# A nanobody against a DUF5615 domain

The surface this nanobody covers consists of neighbouring helices and an exposed strand edge, with nonpolar patches among several arginines. It belongs to a DUF5615 domain-containing protein from Planctomycetota.

Target: MRLLADAHISRGMVAFLESLNHDVLHAGALEPRLSDSAVLKLAAEQERVVLTADKDFGELVFRQLQPNSGVVLIRLTAASEAERLALFVRAWPAIERSAPGHFVVVADRTVRRTALP

Starting binder: QVQLQESGGGLVMTGGSLRLSCAVSGRISPAGYMAWFRQAPGKEREFVSGMLWSAGFSYSADSVKDRFTISRDKTKNTVYLQMNSLKPEDTAVYYCAAPELSYYNDNETRFTFDYWGQGTQVTVSS

Folding the sequences together gives this model.
């Protein structure tokens, strides 16, 4: 699977995805201050699913109708990075199945998808 | 259904090693995720180490990452926690845990229960 992780996404999540042979581009490695719109545009150009913790991507996708190949929004509330990674790893099979062509929300106990407009 | 049973705890001196086992009976969930947690007296339960069963990817909390290693043996349906260079601060009841996918539809997956073992005591003396 091809992903673009925004700057907020931890190195642990990226390392996990790469250990599963996913192609992950990390936005922070390119330009540390890319706007959300620029991230979404870059991901659309490269046919990548955006991985983000920034809820403002919902506005870009559903109200502004910006082109994209899918978004995964991380809404994990565990206090430690290790626990958030644990929850993400647990949820990944459901995320992977749900992400193409959808806006996916990952919460502590759920993965929910909505078709892209 | 999944049942988890920890073993391998005991008393060990500072600097010593223990290997905990978590025997898994039943079918491991489609998520394929297993983790170790611990709880010291008077403290909240904390994450120790976890792994994705199918891929072998593992990670550990910063406090133990250089000393503890999670692994599995698929033929024995067992998860292990190798604990080296033990410190008194590692004294706790250790639990293995796995998620349950108890509800599913096309647009939502829920993790409504996690399976937990009964725990195994690890005591590290000075």
């Amino acid at each position: 699977m091809r992903l673009l992780a925004d700057a907020h996404i931890s190195r642990g999540m990226v390392a996990f995805l790469e250990s599963l042979n996913h192609d992950v581009l990390h936005a922070g490695a390119l330009e540390p201050r890319l706007s959300d719109s620029a991230v979404l545009k870059l991901a659309a150009e490269q046919e990548r699913v955006v991985l983000t913790a920034d809820k403002d991507f919902g506005e870009l996708v559903f109200r502004q109708l910006q082109p994209n190949s899918g978004v995964v929004l991380i809404r994990l509330t565990a206090a430690s990075e290790a626990e958030r990674l644990a929850l993400f790893v647990r949820a990944w099979p459901a995320i992977e199945r749900s992400a193409p062509g959808h806006f996916v929300v990952v919460a502590d106990r759920t993965v929910r998808r909505t078709a892209l407009p | 259904q999944v049942q988890l049973q920890e073993s391998g705890g005991g008393l060990v001196m500072t600097g010593g090693s223990l290997r905990l086992s978590c025997a898994v009976s039943g079918r491991i969930s489609p998520a394929g995720y297993m983790a170790w947690f611990r709880q010291a007296p008077g403290k909240e339960r904390e994450f120790v180490s976890g792994m994705l069963w199918s891929a072998g990817f593992s990670y550990s909390a910063d406090s133990v990452k250089d000393r503890f290693t999670i692994s599995r043996d698929k033929t024995k349906n067992t998860v292990y926690l190798q604990m080296n260079s033990l410190k008194p601060e590692d004294t706790a009841v250790y639990y293995c845990a796995a998620p349950e996918l108890s509800y599913y539809n096309d647009n939502e997956t829920r993790f409504t229960f996690d399976y937990w073992g009964q725990g195994t005591q690890v005591t590290v003396s000075s």

All structures and binding outcomes here are computed estimates, and none has been measured. Numbering runs sequentially along each chain, not by an antibody scheme. Every substitution is in the binder, and each variant is compared with the template, the best design up to that point.

## Where CDR3 meets the target strand

Binder F111 pairs its backbone with target R109 and lies against target R90, A91 and R109 to V111. Is F111L beneficial, detrimental or neutral?

Prediction: Neutral, so the template stays. Leucine keeps the backbone pairing and touches target A91, R109 and T110, suggesting that the aromatic ring is dispensable.

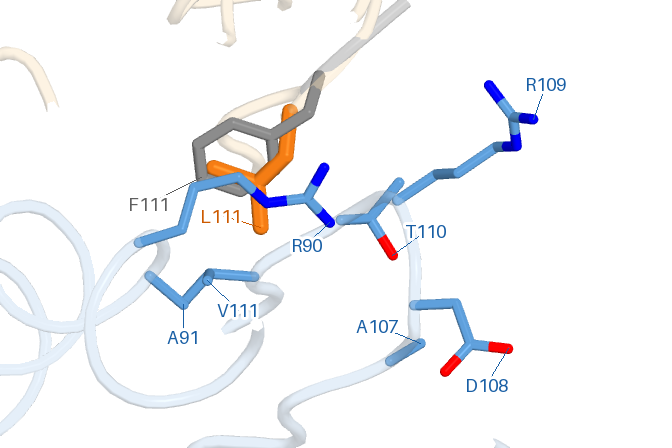
F111L near target R90, A91 and R109, with the old side chain gray, the new one orange and target residues blue. In every panel, a dashed line is a polar contact in that particular model; some don't hold up in repeat predictions, and the text doesn't count them.

Binder T109 touches target A94, hydrogen-bonds to target R97 and pairs with target V111. Is T109V+F111I better, worse or a tie?

Prediction: Better, and it becomes the template. Valine gives up the R97 bond, isoleucine rests on target R90 and A91, and both backbone pairings survive. Nonpolar, beta-branched residues may suit this strand, but neither substitution is isolated.

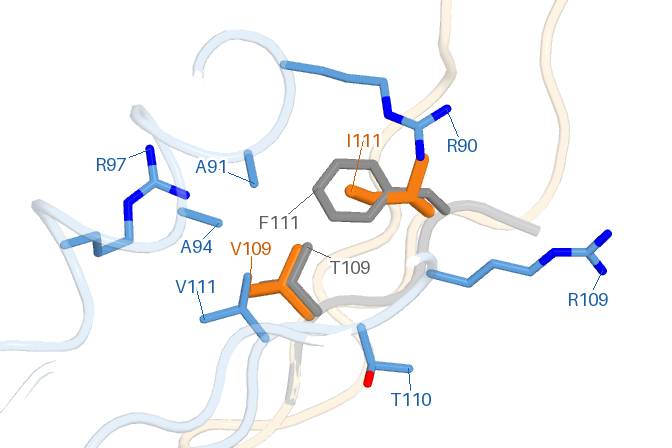
T109V+F111I with target R90, A91, A94, R97 and V111.

Binder D106 makes a backbone hydrogen bond to target R113. What does D106G do to affinity?

Prediction: Lowers it sharply. The bond persists, so contacts explain little. Glycine may leave the loop too flexible.

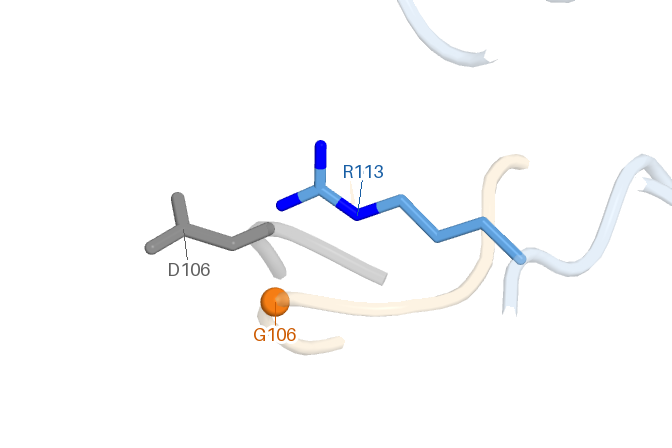
D106G beside target R113.

## CDR3 around target R97

Binder Y103 lies against target R97 and hydrogen-bonds to it, while binder D114 has no lasting contact in this template. Is it correct that Y103L+D114Q outperforms the template?

Prediction: No, it underperforms. Neither new residue holds on to the target. Losing tyrosine's ring and hydroxyl beside the arginine is a plausible cause, though D114Q may contribute.

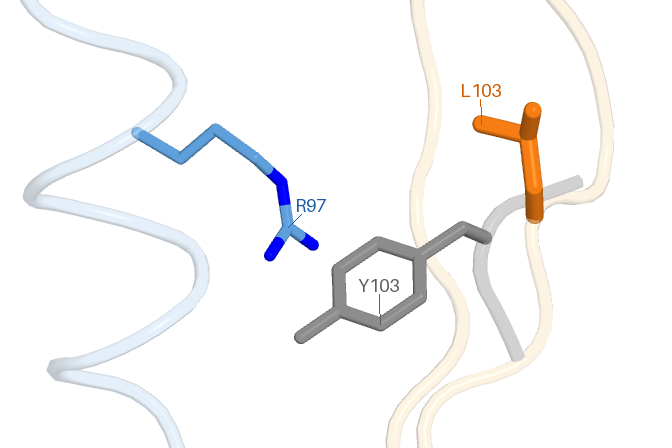
Y103L beside target R97.

Binder S102 makes no persistent target contact. Does S102P give a better or a worse binder?

Prediction: A much worse binder. Proline makes no stable contact either, but binder Y103 loses target R97 and binder Y104 moves against it. The restricted backbone probably rearranges this template's loop.

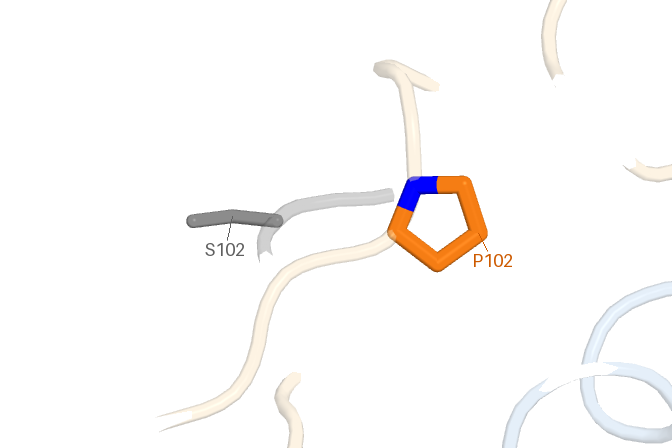
S102P, with the old binder laid onto the new pose and no target residue close enough to draw.

## The helical face and its border with the strand

Binder F57, in CDR2, covers target F16, S19 and V89, while binder I111 touches target R90 and A91. Which label fits F57R+I111L: beneficial, detrimental or neutral?

Prediction: Strongly detrimental. Leucine reaches more of the strand, but arginine retains only target F16. A charge on this largely nonpolar patch is the likely problem, although the substitutions come together.

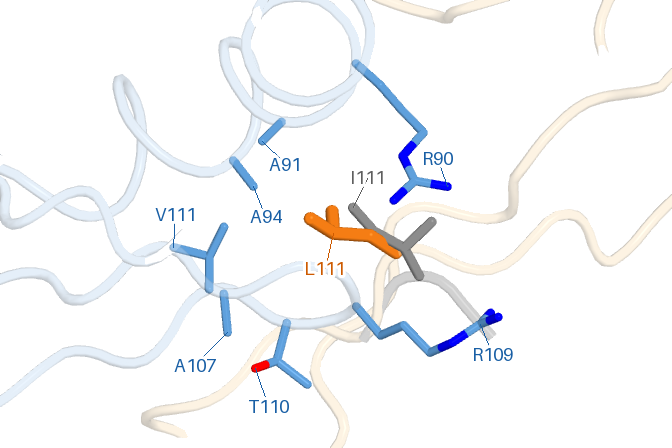
I111L among target R90, A91 and R109 to V111.

Binder Y33, in CDR1, rests on target V89 and R90, and D114 remains unengaged. Would you tag Y33Q+D114K better, worse or a tie?

Prediction: A tie, leaving the template in place. Glutamine keeps V89, and lysine finds no regular partner. Neither original side chain appears essential, unless the effects cancel.

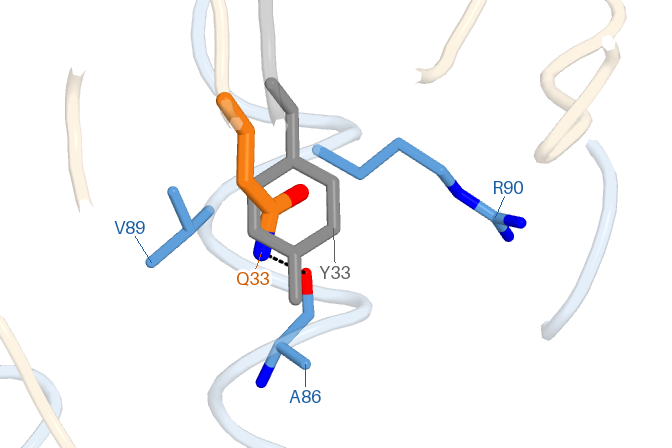
Y33Q with target A86, V89 and R90.

Binder L101, in CDR3, has no sustained contact with the target. How does L101Y change affinity?

Prediction: Raises it, and Y101 joins the template. Tyrosine hydrogen-bonds to the backbone of target R90, and binder A55 now meets target L20, though binder Y103 loses its bond to target R97. The longer, hydroxyl-tipped side chain probably adds an anchor that leucine cannot.

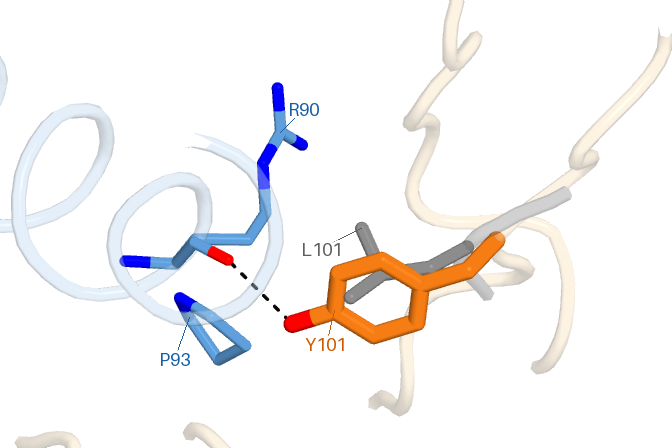
L101Y beside target R90 and P93.

Binder Y33 and I111 both touch target R90, and also target V89 and A91 respectively. Is it fair to say that Y33L+I111W outperforms the template?

Prediction: No, it falls far behind. The model cannot place the binder reliably, so there are no contacts to interpret. Tryptophan may be too bulky between helix and strand, but Y33L could share the blame.

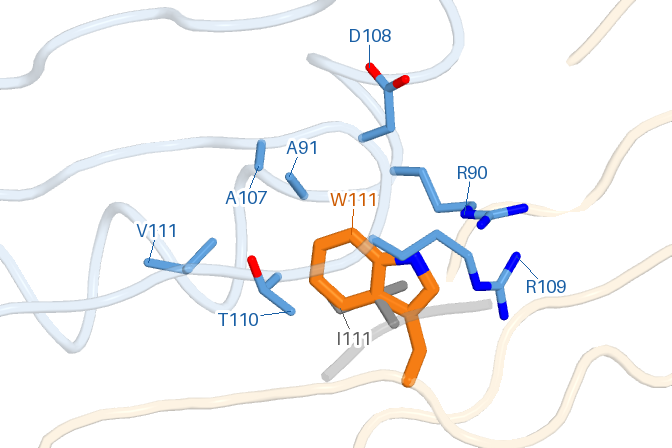
I111W with target R90, A91 and R109 to V111.

Binder I111 sits on target R90 and A91 and pairs with target R109. Does I111L alone make a better or a worse binder?

Prediction: Neither; it stays comparable, and the template keeps isoleucine. Leucine adds a backbone hydrogen bond to target R90 and packing along the strand, while binder F47, F57 and Y59 lose some helix contacts. These changes may offset each other.

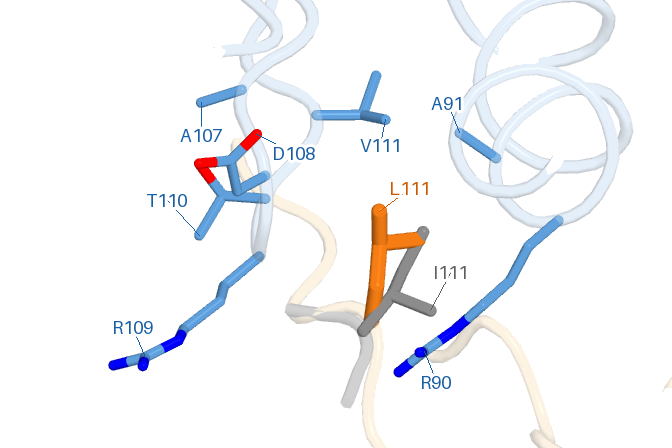
I111L beside target R90, A91 and R109 to V111.

Binder F57 now covers target F16 and S19, with I111 still on target R90 and A91. Is F57G+I111L beneficial, detrimental or neutral?

Prediction: Detrimental. Glycine only grazes target F16 and L20, and binder Y59 loses target A86 and V89. Since I111L alone is neutral, removing the ring from this nonpolar patch is the likelier cause.

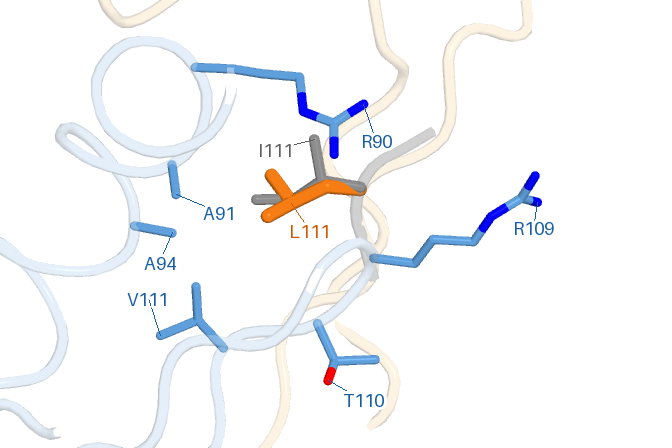
I111L with target R90, A91, A94 and R109.

Binder D106 and I111 make backbone bonds to target R113 and R109 respectively. Is D106W+I111W better, worse or a tie?

Prediction: Far worse, with no dependable binding arrangement. Both variants carrying W111 end this way, which suggests crowding, though it is never tested alone.

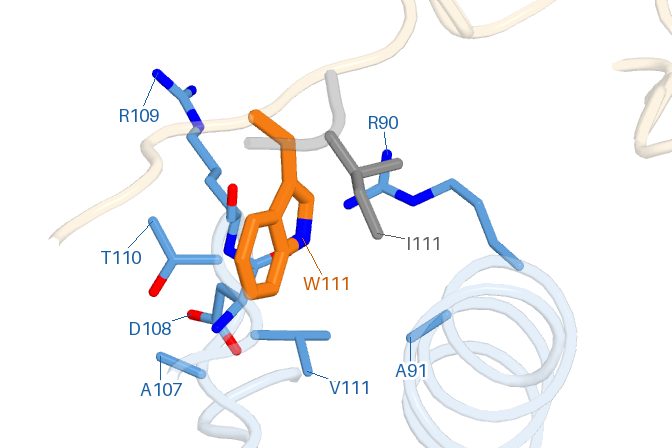
I111W near target R90, A91 and R109, with the variant laid onto the earlier design's pose.

Binder P99, in CDR3, shares target R90 with I111. What does P99F+I111L do to affinity?

Prediction: Lowers it greatly. Phenylalanine still touches R90, but leucine contacts only target R109. Given that I111L alone is tolerated, added bulk at 99 or the loss of proline's rigidity probably disturbs the fit.

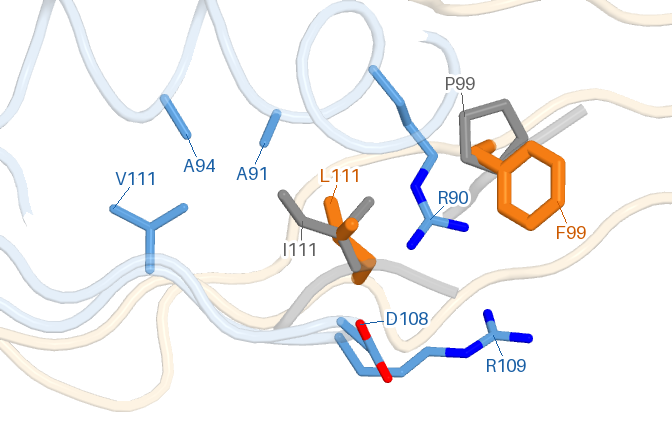
P99F+I111L among target R90, A91, A94 and R109.

## CDR3 between helix and strand

Binder S102 still lacks a regular partner, and I111 lies on target R90 and A91. Is it correct that S102P+I111L outperforms the template?

Prediction: Yes, and it becomes the template. Proline merely brushes target R97, but binder Y101 gains packing on target A94 and a backbone bond to R97, while leucine lines the strand. Separately, I111L is neutral and S102P is very harmful in the earlier template. Proline may therefore set a useful loop shape only alongside Y101, L111 or both.

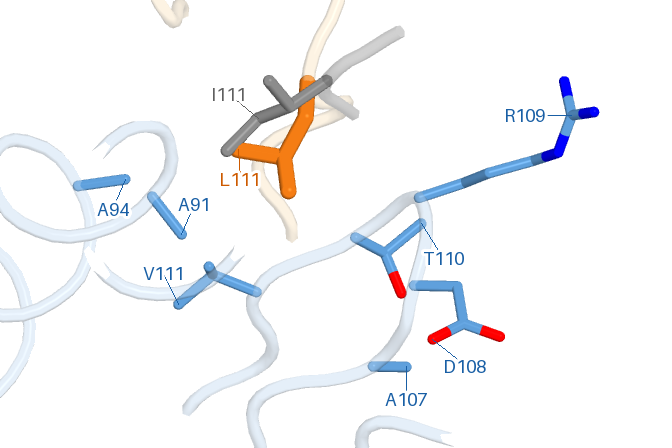
I111L with target A91, A94 and R109 to V111.

Binder L111 makes backbone bonds to target R90 and R109 and nestles against target A91 and the strand. Does L111P give a better or a worse binder?

Prediction: A far worse binder, with no trustworthy placement. Proline lacks a backbone NH, so it probably breaks the strand pairing.

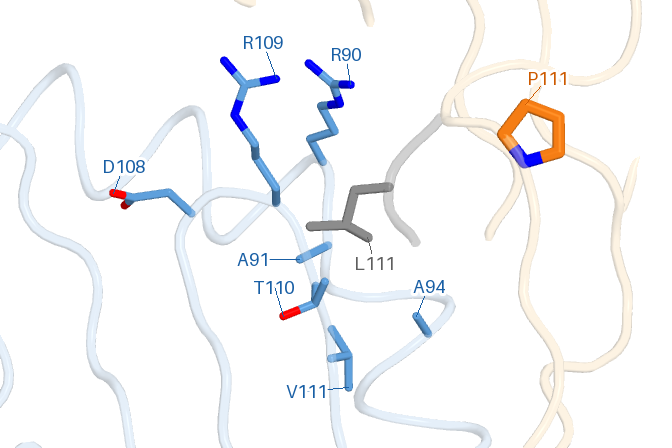
L111P near target R90, A91 and R109, with the variant laid onto the earlier design's pose.

Binder N107 pairs its backbone with target R113. Is N107D beneficial, detrimental or neutral?

Prediction: Strongly detrimental. Aspartate keeps the pairing and adds a salt bridge to R113, yet binder Y101 loses target A94 and R97, and binder Y103 also comes off R97. A charge between binder D106 and E108 may distort the loop, outweighing the new bridge.

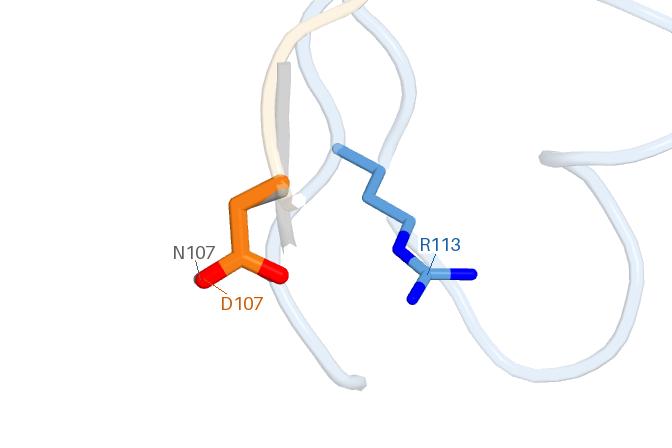
N107D beside target R113.

## What this target wants

The best design carries L101Y+S102P+T109V+F111L. It is predicted to bind far better than the start, with a confidently modelled interface.

Final binder: QVQLQESGGGLVMTGGSLRLSCAVSGRISPAGYMAWFRQAPGKEREFVSGMLWSAGFSYSADSVKDRFTISRDKTKNTVYLQMNSLKPEDTAVYYCAAPEYPYYNDNEVRLTFDYWGQGTQVTVSS

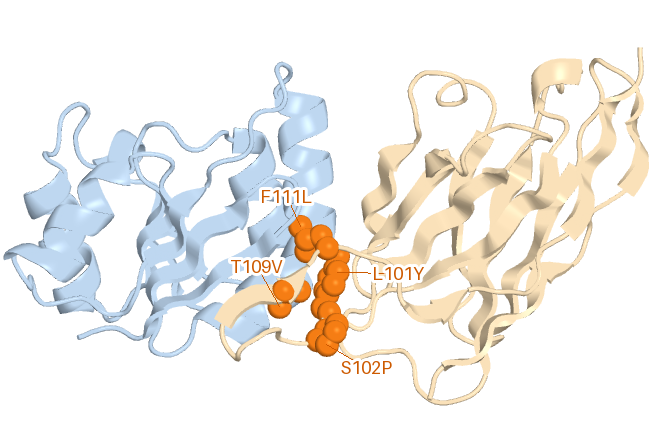
The final complex, with the target pale blue, the binder pale orange and side chains that differ from the start as orange spheres.

The predictions favor a CDR3 that extends the target's sheet, with binder 107, 109 and 111 pairing with target R113, V111 and R109 respectively. They favor asparagine at 107, valine at 109 (tested only in combination) and a nonpolar residue such as leucine at 111. Binder D106 is best kept, and binder E108 supplies an untested salt bridge to target R112.

Along the helices, they favor binder tyrosines at 101 and 103, spanning target R90 to S98, and proline at 99. Proline at 102 is favored only in the design with Y101 and L111. Nonpolar binder L52 and F57 cover the patch around target F16, L20 and V89, while binder 33 and 114 appear more tolerant.

The predictions argue against proline and probably tryptophan at binder 111, glycine at 106, aspartate at 107, phenylalanine at 99, and arginine or glycine at 57. On this arginine-rich surface, preserving the loop's fit appears to matter more than adding an opposite charge.